Sequence changes in a nanobody directed at tRNA-specific adenosine deaminase

The target was tRNA-specific adenosine deaminase, and the binder was a nanobody. Residues are numbered sequentially along each chain as shown.

Target sequence: MKEKKQLKYDIAYLRIASEWSKLSYCKRKQVGAIIVRDRMIISDGYNGTPTGFENCCEDEEGLTKWFVLHAEANAISKVARSTQTCENATLYITLSPCKECSKLIHQSGIKRVVFQYGYRDTTGLEFLEKAGVVVNQIEDLG

Starting nanobody sequence: QVQLQESGGGLVQAGGSLRLSCAASGNSYRINAMGWYRQAPGKEREFVAAIYIGDSTDYADSVKGRFTISRDNAKNTVYLQMNSLKPEDTAVYYCASGLREYWGQGTQVTVSS

This is the structural model for those sequences.
């Protein structure tokens, strides 16, 4: 009973992350993230440039600028600037985290990651699994 | 609710082989990491092998080169091929999903000398 209810919520939160991805002004990929703790959305993010920088993710050669933040890094950073905590939280993200962000996800106290689409490189996901973070994928949101 | 069912255990002579299977059911999510653990009488449960979402694998030092973990995603089944079995391998073998989140009931493996 609780597992069926959890699946419905996971789908709903991942749909919210999908809507947030549409806010990204990056041209190459649009990624959205939602952080949930105790059944409350405590943060959100999409990939983009940091506060105070131009809303353009690509350089003159069309490559992503090095300081563009991933959606999950943005979402976690918002929590770090608040009175909330990622401890025991679930991250919902439209694209699986890369290896660099996976270290941050684990170190922030997030215990579960639900993602929709995967990168070819699964190094980050496997790192999370080895660290004891539960990783689930829901590709078809219905 | 995820349910895990191990099979393939039994009695085998030293030097022999067994193949354990772990079928997963009731899971609406894709299978992530899966692992095999074992527990001999009077001992703590110990890690044997894991297969991760990207199909990389890890093994306990005591089984490296003799045991192989694999999976068949179409059948939602994880396997443990155990070759060159030794009496020390005698234990109840447990399948785990999420590496420690869900457990099967276990299957007995007995290796006679």
């Amino acid at each position: 009973m609780k597992e069926k209810k959890q699946l419905k919520y996971d789908i709903a939160y991942l749909r919210i992350a999908s809507e947030w991805s549409k806010l990204s002004y990056c041209k190459r990929k649009q990624v959205g993230a939602i952080i949930v703790r105790d059944r409350m959305i405590i943060s959100d993010g999409y990939n983009g440039t940091p506060t105070g920088f131009e809303n353009c993710c690509e350089d003159e050669e069309g490559l992503t600028k090095w300081f563009v933040l991933h959606a999950e890094a943005n979402a976690i950073s918002k929590v770090a600037r608040s009175t909330q905590t990622c401890e025991n939280a679930t991250l919902y993200i439209t694209l699986s985290p890369c290896k660099e962000c996976s270290k941050l996800i684990h170190q922030s106290g997030i215990k579960r990651v639900v993602f929709q689409y995967g990168y070819r490189d699964t190094t980050g996901l496997e790192f999370l699994e080895k660290a004891g973070v539960v990783v689930n994928q829901i590709e078809d949101l219905g | 609710q995820v349910q895990l069912q191990e099979s393939g255990g039994g009695l085998v002579q030293a030097g022999g082989s067994l193949r354990l299977s772990c079928a997963a059911s009731g899971n609406s999510y894709r299978i992530n990491a899966m692992g095999w653990y074992r527990q001999a009488p009077g001992k703590e449960r110990e890690f044997v092998a894991a297969i991760y979402i990207g199909d990389s694998t890890d093994y306990a030092d005591s089984v490296k080169g003799r045991f192989t973990i694999s999976r068949d995603n179409a059948k939602n089944t994880v396997y443990l091929q155990m070759n060159s079995l030794k009496p020390e391998d005698t234990a109840v073998y447990y399948c785990a999903s999420g590496l420690r989140e869900y457990w099967g009931q276990g299957t007995q493996v007995t290796v006679s000398s």

The complexes described here were predicted, and the changes in binding were likewise computed by a model that scores those predicted interfaces; nothing was measured.

The first variant combined Ile53Thr + Gly98Gln + Tyr102Trp. Carrying these swaps, the binder was predicted to be about unchanged in binding relative to the parent sequence, here the starting nanobody. Ile53, in CDR2, had rested against target Phe115, Leu125 and Glu129, with its backbone hydrogen-bonded to Glu129. Thr53 kept that backbone bond and added a side-chain hydrogen bond to the same glutamate. In CDR3, Gln98 bonded to the target backbone at Glu129, Val133 and Val135, where Gly98 had made no lasting contact, while Trp102 only grazed Glu3 and Asn136. Binder Arg30 lost its hydrogen bond to Gln137, and the backbone of Ala33 lost its bond to Glu129. These gains and losses may have offset one another. The parent sequence stayed as it was.

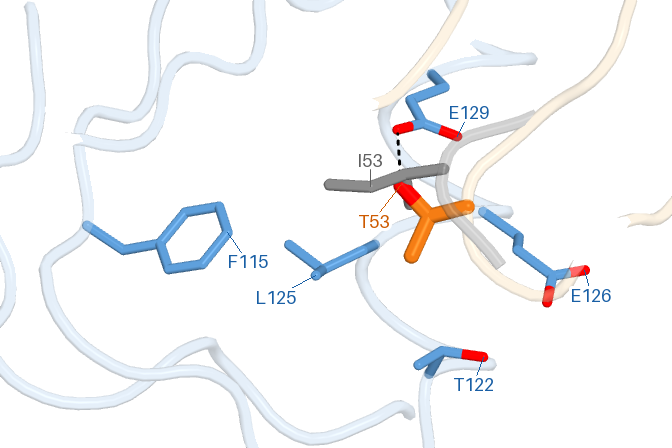
Close-up of Ile53Thr, with the old side chain in gray, the new one in orange and target residues Phe115, Thr122, Leu125, Glu126 and Glu129 in blue. Here and below, any dashes link polar atoms that lie close in one sampled model; only those that persist from model to model count as bonds in the text.

The second variant carried Ile53Thr alone. Our calculations indicated that this swap was roughly neutral toward complex formation with the target. Thr53 touched Thr122 in place of the greasier surroundings that Ile53 had used, and it again paired a backbone hydrogen bond to Glu129 with one from its side chain. The backbone of Ala33 again lost its bond to Glu129. A plausible reading is that the polar bond gained by threonine made up for the hydrophobic contact given up with isoleucine. The starting nanobody remained the parent sequence.

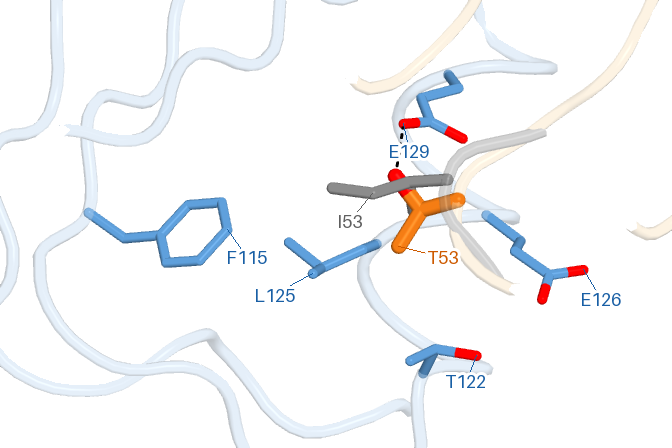
Close-up of Ile53Thr beside target residues Phe115, Thr122, Leu125, Glu126 and Glu129.

The third variant joined Ile53Thr + Tyr102Trp. Together these swaps were predicted to strengthen binding to the target. Thr53 bonded to Glu129 through both backbone and side chain and lay against Thr122 and Leu125. Trp102, in CDR3, made only slight contact with Asn136, but its neighbor Glu101 gained a hydrogen bond to that asparagine. Since Ile53Thr by itself had been neutral, the benefit appeared to depend on Trp102 being present alongside Thr53. The tryptophan's own contacts were too slight to explain it, so an indirect effect through Glu101 is possible. Both swaps were carried forward into a new parent sequence.

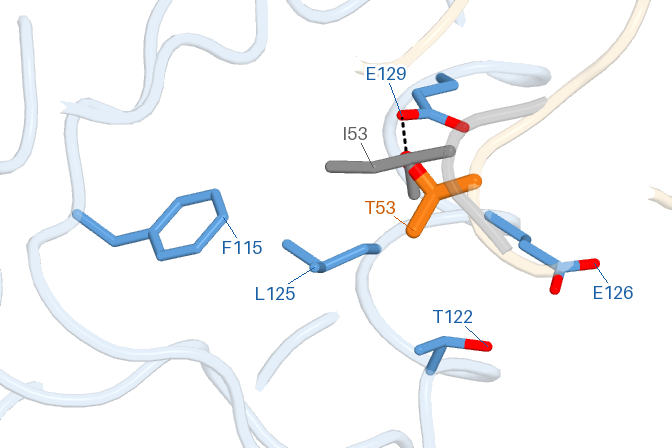
Close-up of Ile53Thr with target residues Phe115, Thr122, Leu125, Glu126 and Glu129.

Next came Asn27Val + Thr53Tyr. The predicted affinity conferred by this pair trailed that of the parent sequence by a large margin. Asn27, in CDR1, had brushed Leu7, and Val27 made no lasting contact. Tyr53 reached Phe115, Thr122 and Leu125 and kept the backbone bond to Glu129, but the side-chain bond that Thr53 had made to that residue was gone. Nearby, Tyr29 lost its hydrogen bond to Asp10. A new salt bridge between binder Asp58 and target Lys130 did not compensate. The bulk of tyrosine may have been poorly suited to position 53, though the two swaps were not separated. The parent sequence was retained.

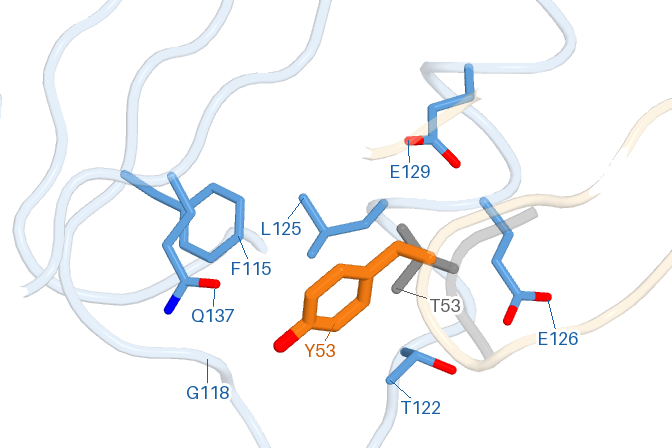
Close-up of Thr53Tyr with target residues Phe115, Gly118, Thr122, Leu125, Glu126, Glu129 and Gln137.

The following variant held Asn32Thr + Tyr52Asp + Gly54Ser. In terms of binding the target, these swaps presumably made the binder far inferior to the parent sequence. In the parent, Asn32 in CDR1 had light contact with several residues from Phe115 to Gln137, Tyr52 in CDR2 lay over Glu129 and Lys130, and Gly54 sat close to Thr122 and Glu126. The model could not place the variant on the target with confidence, so no new contacts can be described. One likely contributor was Asp52, which put a negative charge near target glutamates. None of the three swaps was kept.

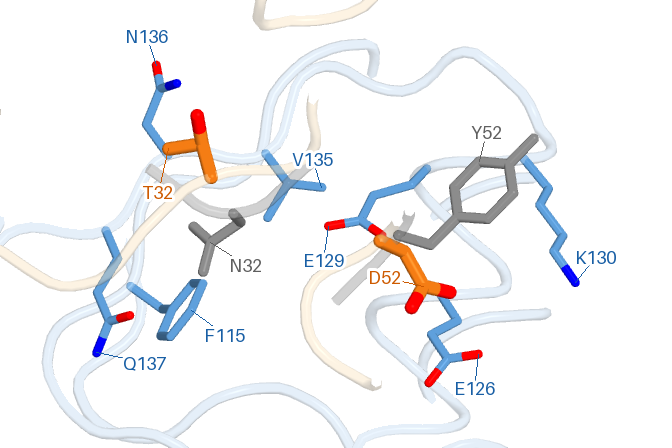
Close-up of Asn32Thr and Tyr52Asp, with the variant laid onto the earlier design's pose, near target residues Phe115, Glu126, Glu129, Lys130, Val135, Asn136 and Gln137.

Asn27Ser + Tyr52Asn were then tested together. Carrying them, the binder was predicted to be severely impaired in binding relative to the parent sequence. Asn27 had only brushed Leu7, whereas Tyr52 had covered Glu129 and Lys130 with its ring. Again the model arrived at no reliable placement. Asparagine is smaller than tyrosine and has no aromatic ring, so loss of that cover is a reasonable suspect, although the change at position 27 cannot be excluded. The parent sequence did not change.

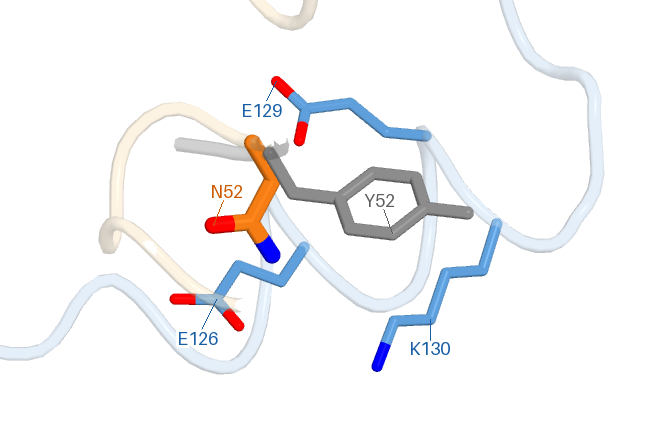
Close-up of Tyr52Asn, with the variant laid onto the earlier design's pose, near target residues Glu126, Glu129 and Lys130.

The next variant carried the single swap Asn32Leu. Our calculations indicated that it favored complex formation with the target. Asn32 had touched Phe115, Glu129, Val135, Asn136 and Gln137 only lightly. Leu32 settled more firmly against Phe115, Val135 and Asn136, while Tyr29 gave up its packing against Asp10. Leucine's hydrophobic side chain probably suited the nonpolar surfaces of Phe115 and Val135 better than the polar asparagine did. Leu32 joined Thr53 and Trp102 in the parent sequence.

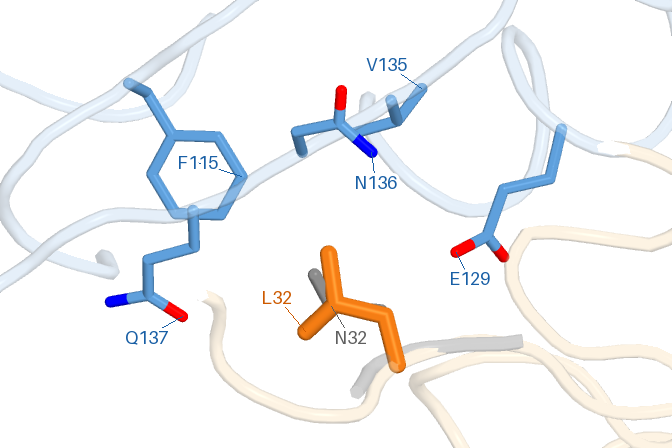
Close-up of Asn32Leu with target residues Phe115, Glu129, Val135, Asn136 and Gln137.

Tyr29Val + Gly54Ser + Asp55Gly followed. This combination was predicted to weaken binding to the target greatly. Tyr29, in CDR1, had packed against Leu7, Asn136 and Ile138 and hydrogen-bonded to Asp10. In CDR2, the backbone of Gly54 had bonded to Glu126, which Asp55 merely grazed. The variant gave no dependable predicted complex. Valine has neither the ring nor the hydroxyl of tyrosine and so could not have replaced the bond to Asp10, which may account for part of the loss. The three swaps were dropped.

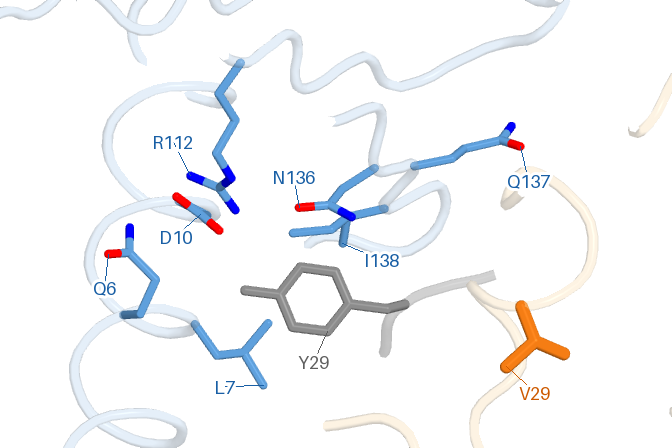
Close-up of Tyr29Val, with the variant laid onto the earlier design's pose, near target residues Gln6, Leu7, Asp10, Arg112, Asn136, Gln137 and Ile138.

Ser28Leu + Glu101Gly were introduced next. The affinity they conferred was predicted to trail that of the parent sequence by far. Ser28, in CDR1, had packed against Leu7; Leu28 spread into faint contacts with Leu7, Ile11, Gln137, Ile138, Glu139 and Asp140. In CDR3, Glu101 had hydrogen-bonded to Asn136, and Gly101 only skimmed Val134. Trp102 gained packing on Asn136. Glycine has no side chain with which to make the lost bond, a likely part of the cost, but the effect of Leu28 was not isolated. The parent sequence stood.

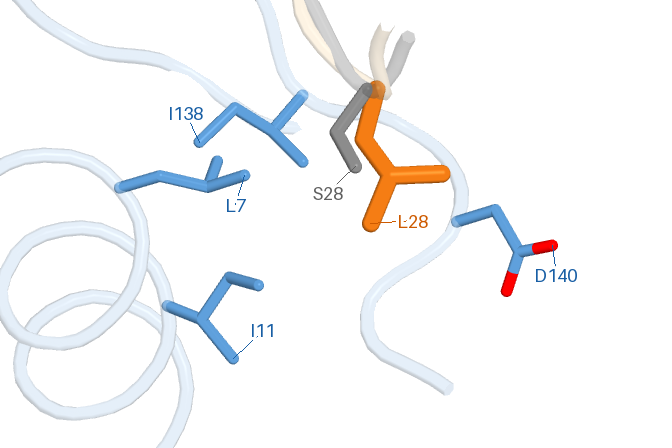
Close-up of Ser28Leu with target residues Leu7, Ile11, Ile138 and Asp140.

Arg30Lys + Thr53Ile formed the next variant. In terms of binding the target, they presumably made the binder inferior to the parent sequence. Lys30, in CDR1, reproduced every contact of Arg30: a backbone-to-backbone hydrogen bond with Gln137, packing on that residue and a salt bridge with Glu139. Ile53 kept the backbone bond to Glu129 and gained packing on Leu125, Glu126 and Glu129, but lost threonine's side-chain hydrogen bond. As the contacts at position 30 were preserved, the missing polar bond at position 53 is the likelier cause. Neither swap was retained.

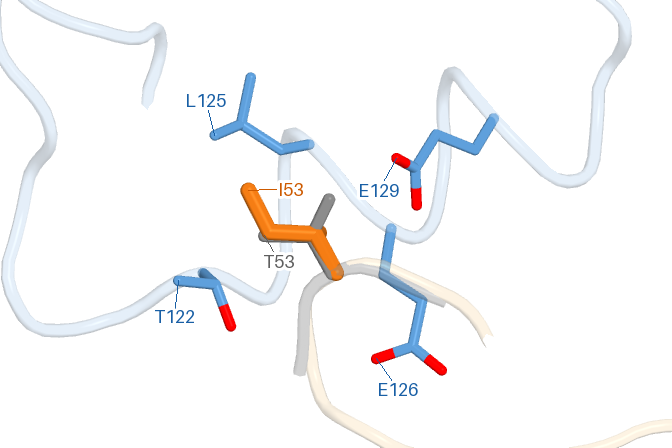
Close-up of Thr53Ile with target residues Thr122, Leu125, Glu126 and Glu129.

The next variant changed CDR2 at three places, Tyr52Phe + Asp55Asn + Ser56Arg. Carrying them, the binder was predicted to be greatly impaired in binding relative to the parent sequence. Tyr52 had packed on Glu129 and Lys130, Asp55 had come near Glu126, and Ser56 had hydrogen-bonded to Glu126. No trustworthy complex was predicted for the variant. The parent's contacts do not explain so large a loss, since phenylalanine retains the aromatic ring and arginine carries a charge opposite to that of Glu126. The parent sequence was left alone.

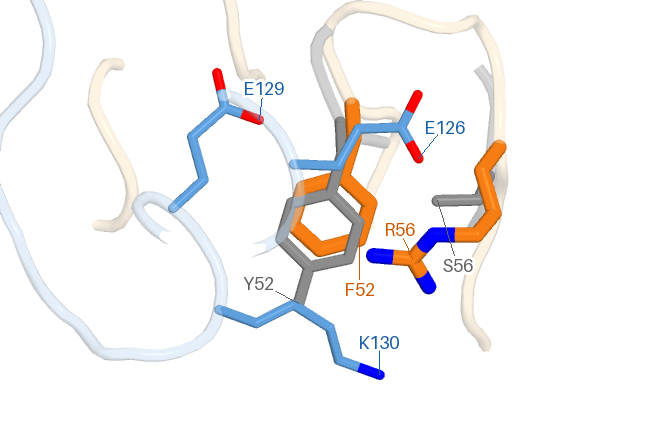
Close-up of Tyr52Phe and Ser56Arg with target residues Glu126, Glu129 and Lys130.

Leu32Lys + Gly98Gln + Leu99Ala came next. Our calculations indicated that these swaps favored complex formation with the target. Lys32 gave up leucine's packing on Phe115, Val135 and Asn136 and made no lasting contact of its own. In CDR3, Gln98 hydrogen-bonded to the target backbone at Glu129 and Val133, and Ala99 packed on Val134 where Leu99 had packed on Glu129. At the edge of the interface, the backbone of Val2 and the side chain of Trp102 each gained a hydrogen bond to Glu3. The new polar contacts around Gln98 may have outweighed the loss at position 32, but the swaps were not tested apart. All three entered the parent sequence.

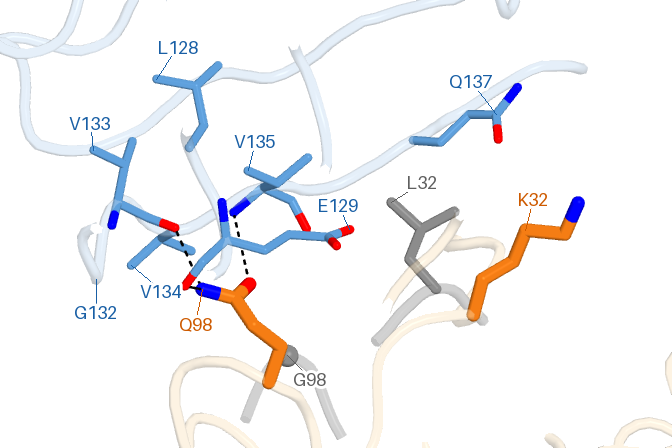
Close-up of Gly98Gln and Leu32Lys with target residues Leu128, Glu129, Gly132, Val133, Val134, Val135 and Gln137.

Arg30Lys + Asp55Gly were then combined. The pair was predicted to strengthen binding to the target. Lys30 held the same contacts as Arg30, including the salt bridge with Glu139. Asp55 had only grazed Glu126, whereas the backbone of Gly55 hydrogen-bonded to it, as did the backbone of Ser56. Ala33 lost its packing on Glu129. Removing a negative charge from beside Glu126 probably helped, although a contribution from Lys30 cannot be ruled out. Both swaps were carried forward.

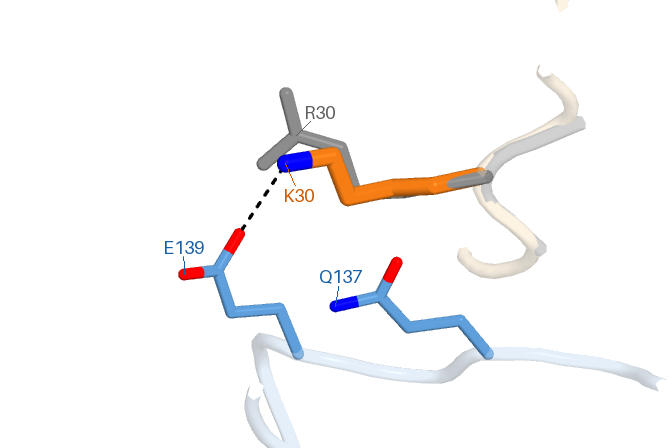
Close-up of Arg30Lys with target residues Gln137 and Glu139.

Ser28Pro + Tyr29Phe + Thr53Ile were tried on this new parent. The affinity they conferred was predicted to trail that of the parent sequence by a wide margin. Pro28 still packed on Leu7. Phe29 remained against Asn136 and Ile138 but lost both the contact with Leu7 and the hydrogen bond to Asp10. Ile53 packed on Phe115, Leu125 and Glu129 without threonine's side-chain bond to Glu129. Replacing two hydroxyl-bearing side chains with hydrocarbon ones, next to acidic target residues, likely contributed. The three swaps were discarded.

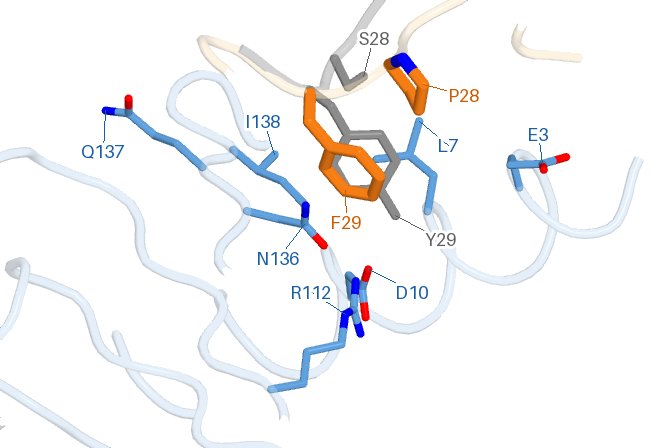
Close-up of Tyr29Phe and Ser28Pro with target residues Glu3, Leu7, Asp10, Arg112, Asn136, Gln137 and Ile138.

A single swap, Tyr52Arg, was examined next. In terms of binding the target, it presumably made the binder far inferior to the parent sequence. Arg52 packed on the same three residues as Tyr52 had, namely Glu126, Glu129 and Lys130, and Ala33 regained packing on Glu129. The listed contacts therefore do not account for the loss. The positive charge might have been expected to suit the two glutamates, but it also lay close to Lys130, which may have worked against it. Tyr52 was kept.

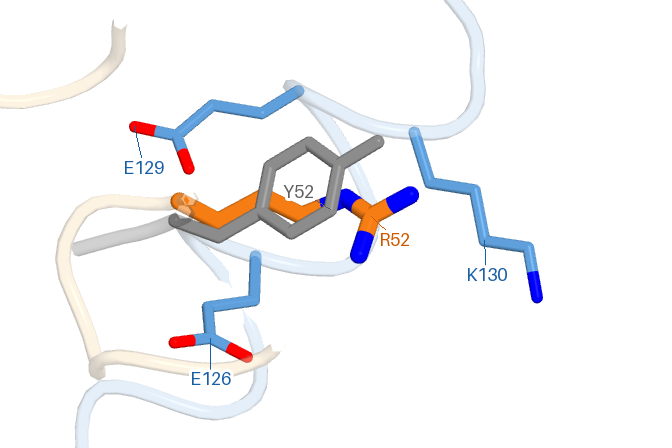
Close-up of Tyr52Arg with target residues Glu126, Glu129 and Lys130.

Thr53Asp was also tested alone. Carrying it, the binder was predicted to be strongly impaired in binding relative to the parent sequence. The backbone bond to Glu129 survived, but the side-chain bond and the packing on Thr122 did not, and Asp53 placed its negative charge close to that of Glu129. Repulsion between like charges is the simplest explanation. Contacts elsewhere also thinned, including the backbone bond from Ser56 to Glu126. Thr53 remained in the parent sequence.

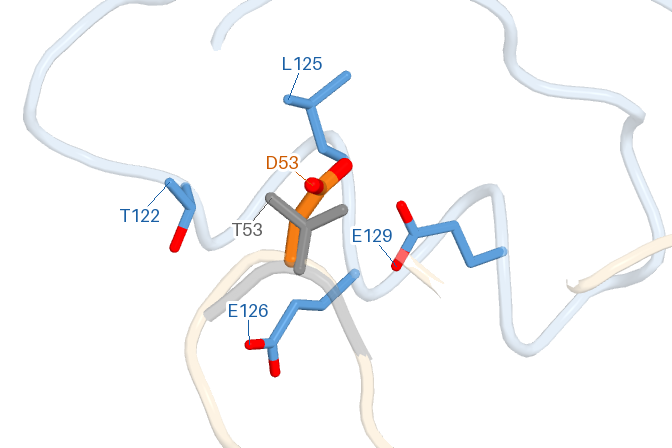
Close-up of Thr53Asp with target residues Thr122, Leu125, Glu126 and Glu129.

Ala33Leu + Gly54Lys made up the next variant. Our calculations indicated that the two swaps strongly disfavored complex formation with the target. Ala33, in CDR1, had lain lightly against Glu129, and the backbone of Gly54 had hydrogen-bonded to Glu126. The model found no convincing placement for the variant. Both swaps put a much larger side chain where a small one had sat close to the target, so crowding is a plausible cause. The parent sequence was unaltered.

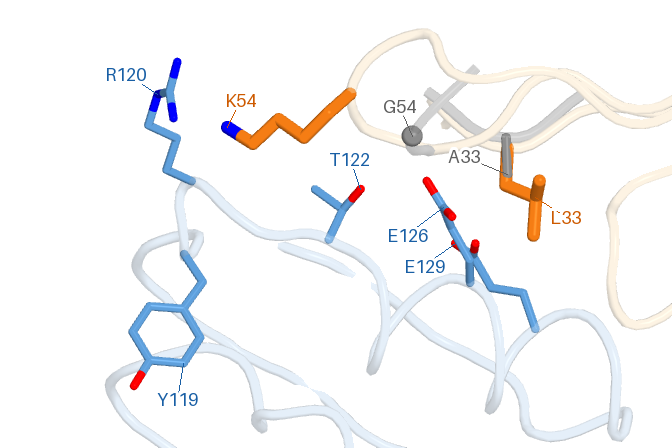
Close-up of Gly54Lys and Ala33Leu with target residues Tyr119, Arg120, Thr122, Glu126 and Glu129.

Gln98His + Glu101Thr were paired in CDR3. Together they were predicted to weaken binding to the target. His98 kept glutamine's packing on Glu129 and its hydrogen bond to the backbone there, and added one to the backbone of Val133. Thr101, by contrast, made no lasting contact, whereas Glu101 had packed on Val134 and hydrogen-bonded to Asn136. The loss at position 101 is the more likely cause, though the swaps were not separated. Neither was adopted.

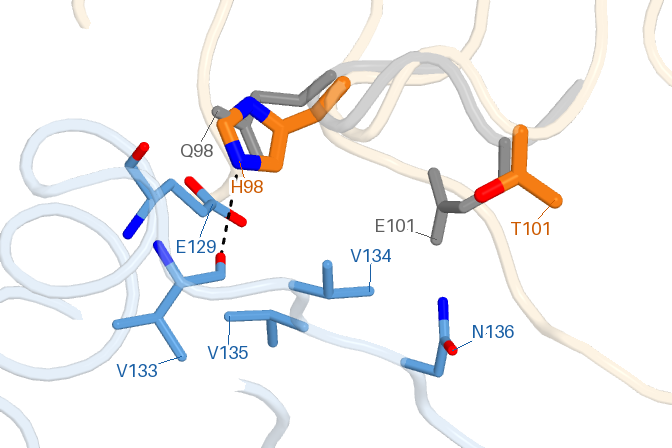
Close-up of Gln98His and Glu101Thr with target residues Glu129, Val133, Val134, Val135 and Asn136.

The best design overall was therefore the parent sequence that arose with Arg30Lys + Asp55Gly. Relative to the starting nanobody it carried Arg30Lys + Asn32Lys + Ile53Thr + Asp55Gly + Gly98Gln + Leu99Ala + Tyr102Trp, and it was predicted to bind far better.

Final nanobody sequence: QVQLQESGGGLVQAGGSLRLSCAASGNSYKIKAMGWYRQAPGKEREFVAAIYTGGSTDYADSVKGRFTISRDNAKNTVYLQMNSLKPEDTAVYYCASQAREWWGQGTQVTVSS

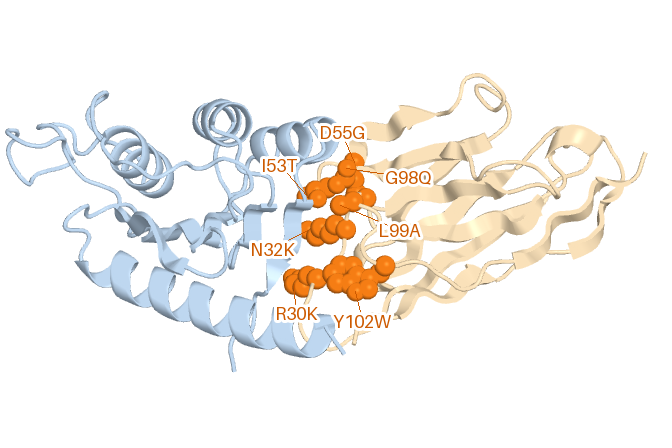
The whole final complex, with the target in pale blue, the binder in pale orange and the side chains that differ from the start shown as orange spheres.

Overall, the predictions favored a binder that met an acidic helical surface, centered on Glu126 and Glu129, with neutral side chains able to hydrogen-bond and with close backbone contact. Position 53 favored threonine, which bonded to Glu129 twice; aspartate alone was strongly disfavored, and isoleucine, no worse in the starting nanobody, appeared only in losing combinations later. Position 52 favored tyrosine: arginine alone failed, and aspartate, asparagine and phenylalanine each failed in company. Small residues were favored at 33 and 54, and glycine at 55 appeared to help by removing a negative charge, though it was never tested alone. In CDR1, Tyr29 served Leu7, Asp10, Asn136 and Ile138, and a positive side chain at 30 paired with Glu139. Position 32 improved with leucine over asparagine, and lysine was accepted there only alongside CDR3 changes. In CDR3, the predictions favored glutamine at 98 and alanine at 99 as part of that same set, glutamate at 101 to reach Asn136, and tryptophan at 102 near Glu3. The features to avoid were added negative charge facing the glutamates, bulk at the tight CDR2 positions, and the loss of side chains that hydrogen-bond to Asp10, Glu129 or Asn136.